# A Minibinder at a Strand and Helix of an ApeI Dehydratase-like Protein

A phenylalanine, projecting from a strand near a short hydrophobic helix, marked the binding site on this target, an ApeI dehydratase-like domain-containing protein from a Gammaproteobacteria bacterium. Its partner was a 65-residue minibinder. All structures and effects on binding described here came from prediction, not from laboratory measurement.

Target sequence: MLEFDSVDWSDQPPQLVARCRLRADLASFRGHFPSRPLLPAVSQLLIVQDLAARRWGPIVAASRFKFIAPLVPGDTLTVRITPRAASRLDVEIIKQENVATKGTLTVAEP

Starting binder sequence: MKLTEKALKFLKALNEFAYNAISKKSGDDVLDIVEKDGIWELSFNDKKVASVTREELIEIFKSAL

Modelled complex:
Amino acid sequence: MLEFDSVDWSDQPPQLVARCRLRADLASFRGHFPSRPLLPAVSQLLIVQDLAARRWGPIVAASRFKFIAPLVPGDTLTVRITPRAASRLDVEIIKQENVATKGTLTVAEP
Amino acid sequence: MKLTEKALKFLKALNEFAYNAISKKSGDDVLDIVEKDGIWELSFNDKKVASVTREELIEIFKSAL
């Protein structure tokens, strides 16, 4: 299970910011150490869904996700989730100041 | 216990999409996962490629822990 070093809520601008380091011993990296394992998309979606659901409730869609750069053991990640209108959350996973993954989550209506 | 065949297809398609997008540096490729009536549909570039039940999706995410 991935543990966050910090999870912070900001009011200006409204956003959730979580930081963690990708440990090399995560089960998600199991296998291809000689060829540098990559964090799978399923793991990335689990991370952002879990953070979002804790704050905003159940997620019913992940939309327009783009995978731009690999996430590897030893990376320090910043996950930024920014609420927008109509129950939409903009999501970025950032490594070393560059966006590696981005997309939108939709929160279930109350 | 292990993932169903549908869940394995969904999981493999999801992970391969991301790997291919990074490898080809394809900035226009997008992925969507949308729930509709208890079924979660995976789409690449607006084309459905797989679907799973909620229970199958839970097991997929458990496999990522």

That phenylalanine, the target's Phe67, lay against the binder's Phe17, Ala18, Ile22 and Leu31. The binder's first strand paired with the target strand running from Val60 to Phe65, while its two helices met around the target's Val42 and Leu45. Each mutant was made from the baseline, the best design up to that point, and compared with it. Substitutions always refer to the binder.

## 1. V30T

V30T was predicted to be harmless, but no improvement, and the baseline stood. The binder's loop residue Val30 rested against the target's Arg64 and Lys66. Threonine, similarly branched, kept that packing and added a hydrogen bond to Arg64. Such a bond competes with water, which may explain the lack of benefit.

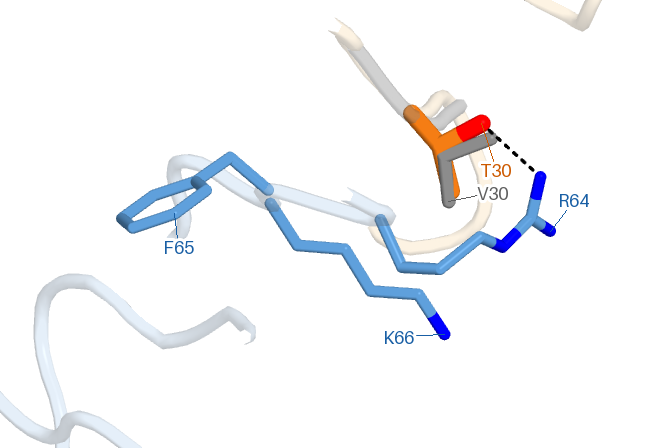
V30T beside the target's Arg64, Phe65 and Lys66, with the old side chain in gray, the new one in orange and target residues in blue. The close-ups each come from a single predicted structure, whose polar contacts are dashed; the discussion ignores those that don't recur across predictions.

## 2. L31F

With L31F, computed binding went down, so leucine stayed. On the binder's first strand, Leu31 made backbone hydrogen bonds with the target's Arg64 and Phe65 and packed against Phe65 and Phe67. Phenylalanine preserved all of this and also reached the target's Leu45. The contacts did not explain the decline, although a rigid ring may have crowded a space suited to leucine.

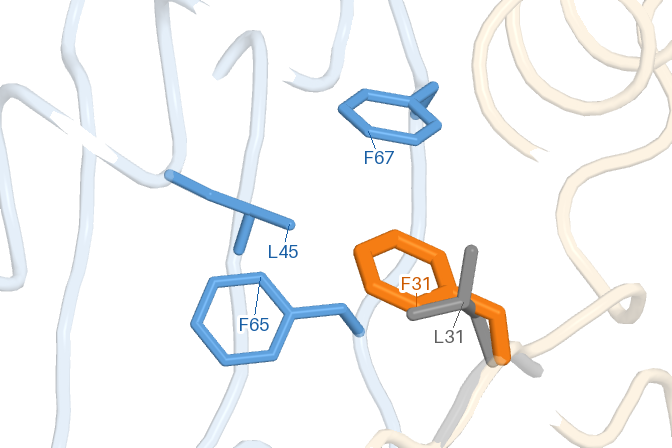
L31F with the target's Leu45, Phe65 and Phe67.

## 3. I60V

I60V left computed binding about level and was not adopted. Ile60, in the binder's second helix, only grazed the target's Val42, as did the shorter valine. The missing carbon apparently mattered little at such a marginal contact.

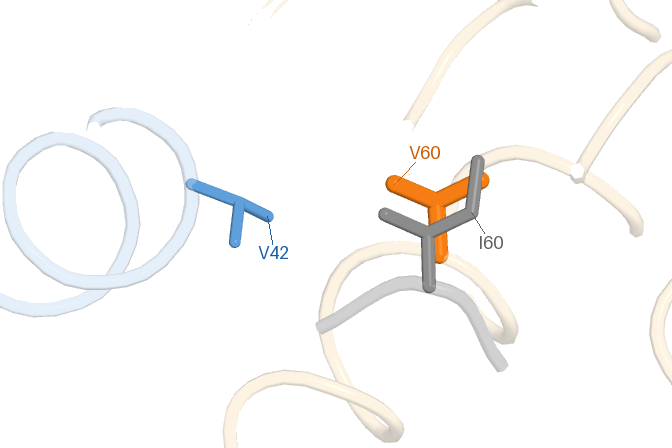
I60V near the target's Val42.

## 4. L14I

The L14I mutant was expected to be a stronger binder and became the baseline. In the binder's first helix, leucine and isoleucine both packed against the target's Ala41, Val42 and Leu45. With the same partners and the same size, shape was the likely difference: isoleucine branches closer to the backbone and may have fitted this nonpolar patch more snugly.

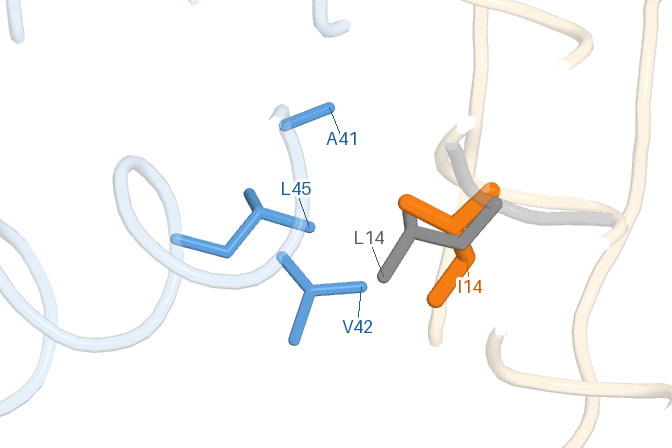
L14I against the target's Ala41, Val42 and Leu45.

## 5. D32H

Computed binding hardly moved with D32H, and aspartate was retained. Asp32, on the binder's first strand, lay against the target's Ser63 and hydrogen-bonded to the backbone of Arg64. Histidine did both and also packed against Arg64. A negative charge therefore seemed unnecessary here, despite the nearby arginine.

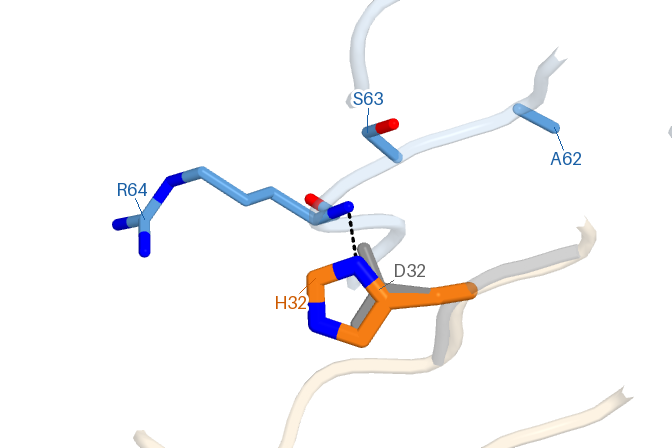
D32H alongside the target's Ala62, Ser63 and Arg64.

## 6. N15S

N15S was predicted to be neutral and was not carried forward. From the binder's first helix, Asn15 hydrogen-bonded to the backbone of the target's Ala41 and Val42 and packed against Val42. The shorter serine made no lasting contact, and some neighboring packing also lapsed, while the binder's Ala64 gained a backbone hydrogen bond to the target's Ser43. The asparagine's bonds were apparently dispensable, or their loss was offset.

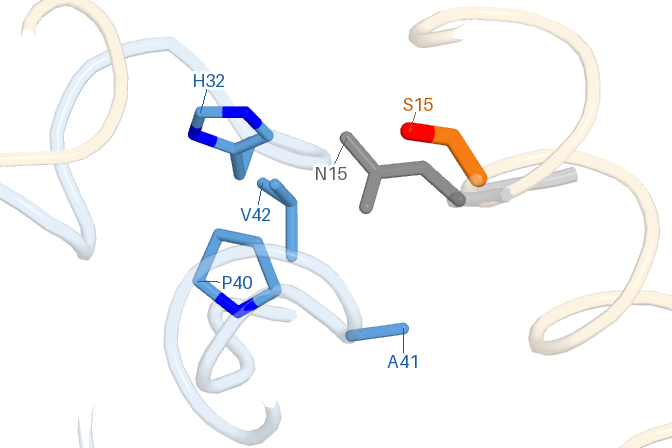
N15S near the target's His32, Pro40, Ala41 and Val42.

## 7. L11W, A18Y, I22Y and A64H

The mutant combining L11W, A18Y, I22Y and A64H was expected to be a much weaker binder and was discarded. In the binder's first helix, Trp11 only brushed the target's Val42, where leucine had packed. Tyr18 spread beyond Phe67 to the target's Leu38 through Ala41, hydrogen-bonding to Gln44 and the Leu39 backbone. Tyr22 gained a bond to the target's Ala69 backbone but lost Ile68.

In the binder's second helix, His64 exchanged a backbone hydrogen bond to the target's Ser28 for contacts with Pro40 and Ser43. The binder's Ile14 and Asn15 also lost contacts. So much added bulk may have disturbed the seating of the helices, though no single substitution could be blamed.

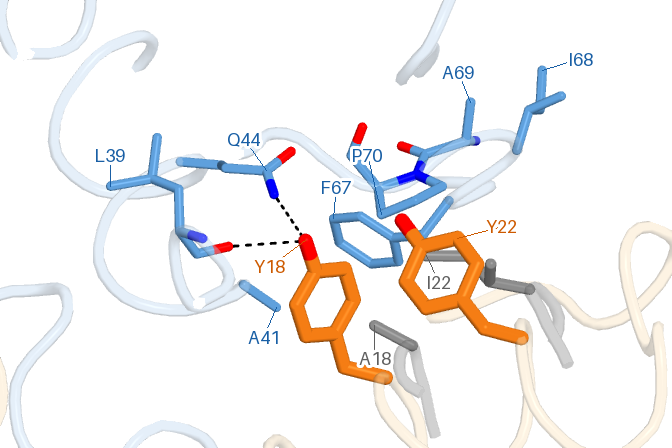
A18Y and I22Y among the target's Leu39, Ala41, Gln44 and Phe67 through Pro70.

## 8. L11F, I14V, Y19Q and F61L

Together, L11F, I14V, Y19Q and F61L were predicted to be harmful, and none was kept. The binder's Phe11 still packed against the target's Val42, but the other changes, also in helices, reduced nonpolar contact. Val14 no longer reached the target's Leu45, Gln19 held Phe33 but lost Leu38, and Leu61 kept Leu46 while losing Val42 and Leu45. Thinner coverage of the target helix was a plausible cause, although the individual effects were not separated.

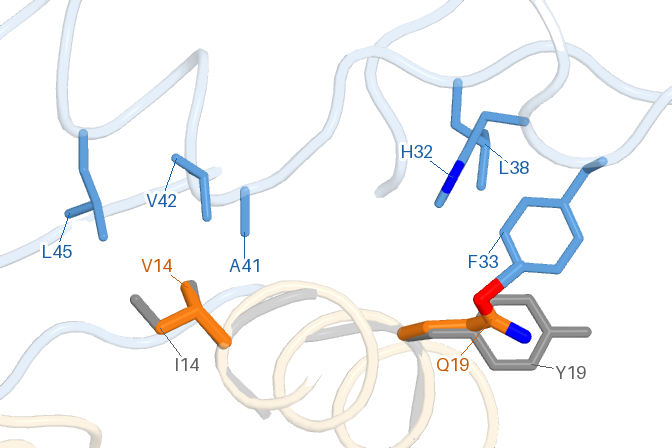
I14V and Y19Q with the target's His32, Phe33, Leu38, Ala41, Val42 and Leu45.

## 9. L31A, D32M, I33V and E35N

Computed binding went down sharply with L31A, D32M, I33V and E35N, and the baseline remained. All lay on the binder's first strand. Ala31 lost leucine's packing against the target's Phe65 and Phe67, along with its backbone pairing. The backbone bond to the target's Arg64 passed from binder position 31 to Val30, and that to Ala62 from position 33 to Met32. Val33 instead packed against the target's Ala61, and Asn35 lost glutamate's pairing with Val60.

The strand had thus slipped by one residue. Removing the leucine anchor could have allowed this, but that substitution was not tested alone.

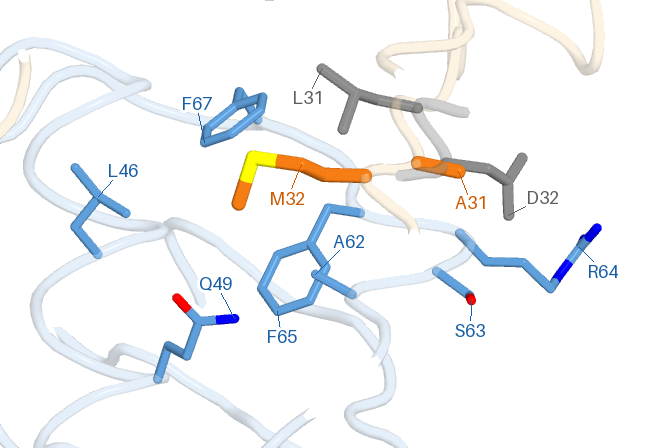
L31A and D32M with target residues including Ala62, Ser63, Arg64, Phe65 and Phe67.

## 10. A18V

A18V was predicted to be harmful and was dropped. Ala18, in the binder's first helix, sat against the target's Phe67. Valine touched Ala41 as well, but the binder's Ile14 lost Ala41 and Leu45, and Asn15 lost its bond to Ala41. The branched side chain may have wedged the helix away, a reading consistent with the earlier mutant bearing tyrosine here.

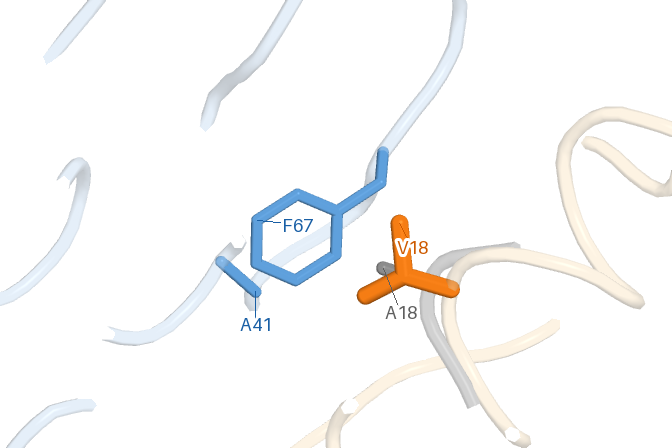
A18V with the target's Ala41 and Phe67.

## 11. F61V

The F61V mutant was expected to be a weaker binder, so phenylalanine remained. From the binder's second helix, its ring covered the target's Val42, Leu45 and Leu46. Valine reached only Leu46, and the binder's Ile14 also lost Leu45. Leucine at position 61 had shown the same limited reach, suggesting that this patch needed a large hydrophobic side chain.

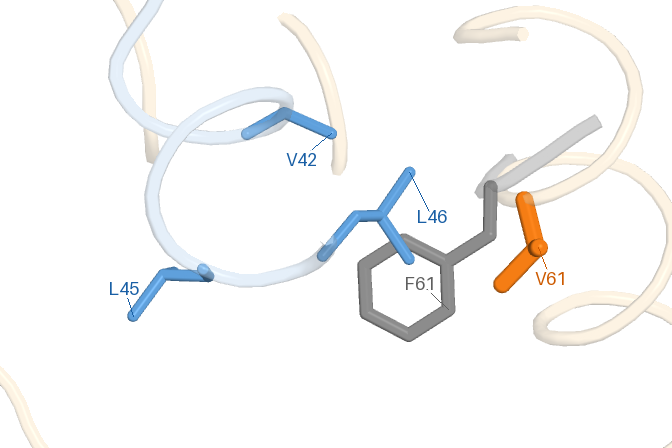
F61V facing the target's Val42, Leu45 and Leu46.

## 12. V30E

V30E made little difference to computed binding and was not adopted. Glutamate in this binder loop preserved valine's packing against the target's Arg64 and Lys66 and formed salt bridges with both. The charges were complementary, but the cost of stripping water from them may have canceled the gain.

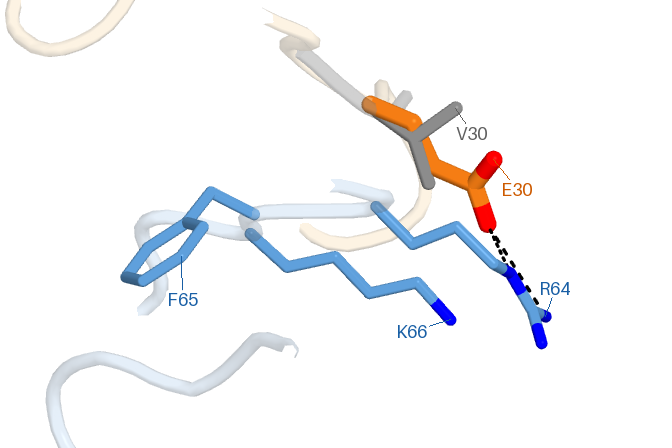
V30E beside the target's Arg64, Phe65 and Lys66.

## 13. S23E, G27T, D29S and L65Q

With S23E, G27T, D29S and L65Q, computed binding went up, and all four entered the baseline. Glu23, in the binder's first helix, came lightly against the target's Arg36, where serine had made no stable contact. In the following loop, Thr27 kept glycine's backbone hydrogen bond to the target's Lys66, and Ser29, like aspartate, only skimmed Phe65 and Lys66. At the binder's C terminus, Gln65 retained the target's Met1 but lost Leu46.

The binder's Ala64 gained a backbone bond to the target's Ser43, though this had also appeared in neutral mutants. Polar side chains may have suited these peripheral positions, but the contacts offered no clear explanation and no one substitution could be credited.

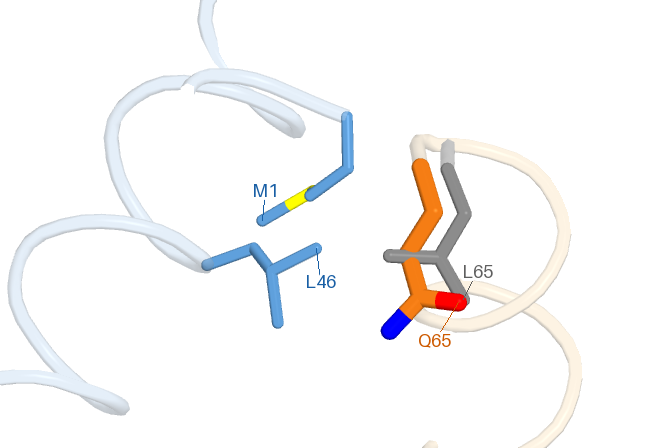
L65Q near the target's Met1 and Leu46.

## 14. A13L

A13L was predicted to be harmless but brought no gain, and alanine stayed. Neither side chain at this position in the binder's first helix made steady contact with the target, so the extra hydrophobic surface presumably had nothing there to cover.

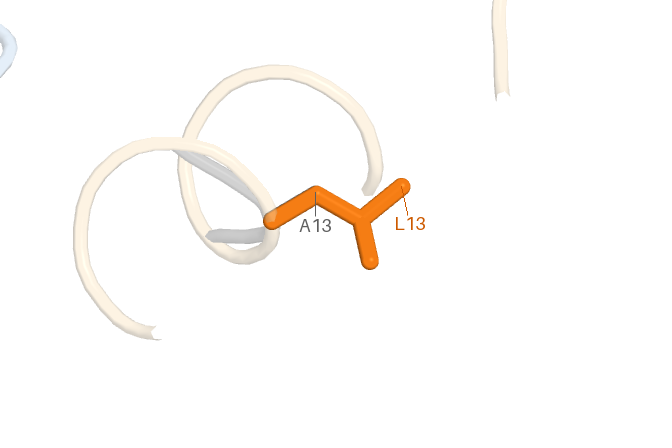
A13L, with no target residue close enough to draw.

## 15. I39L

Computed binding stayed much the same with I39L, which was not retained. Neither isomer engaged the target from the binder's second strand. Elsewhere, the binder's Ile14 lost the target's Leu45, Phe17 lost Phe67, and Gln65 gained Leu46. Individual contacts could evidently come and go without changing the prediction much.

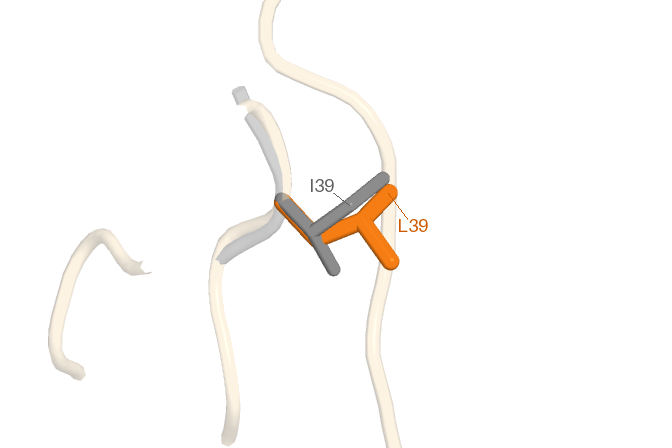
I39L, with no target residue within drawing range.

## 16. V30T

Applied to the current baseline, V30T was again predicted to be neutral, and valine stayed. Threonine packed against the target's Arg64 and Lys66 as valine did, this time without a hydrogen bond. The similar result with or without that bond suggested it contributed little.

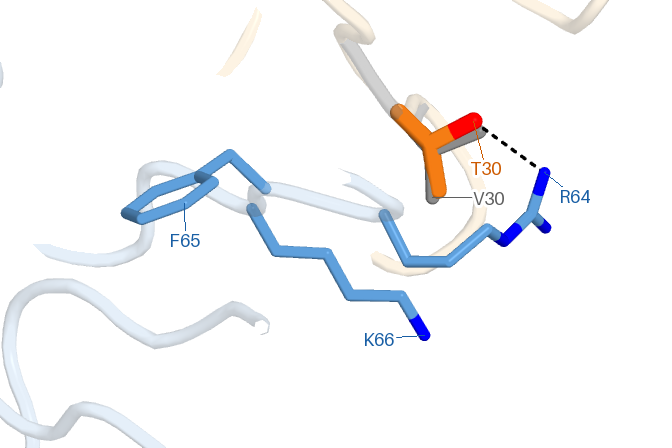
V30T next to the target's Arg64, Phe65 and Lys66.

## 17. K36R

The K36R mutant was expected to bind about as well as the baseline and did not replace it. The substitution preserved a positive charge on the binder's first strand, at a position where neither side chain held the target.

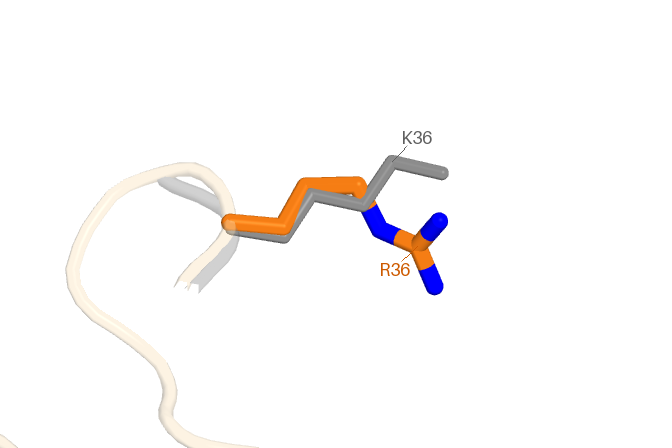
K36R, with no target residue near enough to show.

## What the target wanted from a binder

The best design was mutant 13, carrying L14I, S23E, G27T, D29S and L65Q. It was expected to be a stronger binder than the starting design, and its interface was modelled with confidence.

Final binder sequence: MKLTEKALKFLKAINEFAYNAIEKKSTDSVLDIVEKDGIWELSFNDKKVASVTREELIEIFKSAQ

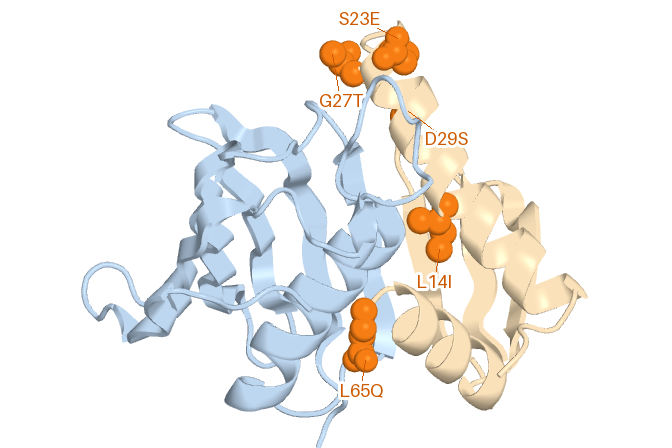
The final complex, with the target in pale blue, the binder in pale orange and side chains that differ from the start as orange spheres.

The predictions favored a binder strand paired in register with the target's Val60 through Phe65, using the backbone of binder positions 31, 33 and 35. Leucine at 31, packed against the target's Phe65 and Phe67, fared better than phenylalanine. Around Phe67, the binder's first helix did best with a small alanine at 18, flanked by Phe17 and Ile22. Over the target helix bearing Val42 and Leu45, the preferred binder residues were isoleucine at 14 and a large aromatic ring at 61.

Polar contacts offered less predicted leverage. Binder positions 15, 30 and 32 tolerated substitution, and extra hydrogen bonds or salt bridges to the target's Arg64 and Lys66 brought no evident gain. The peripheral changes at 23, 27, 29 and 65 were favored only as a set. The predictions argued against enlarging binder positions 18 or 31, shrinking 61, loading the helices with several bulky rings at once, or rewriting the paired strand so that it slipped out of register.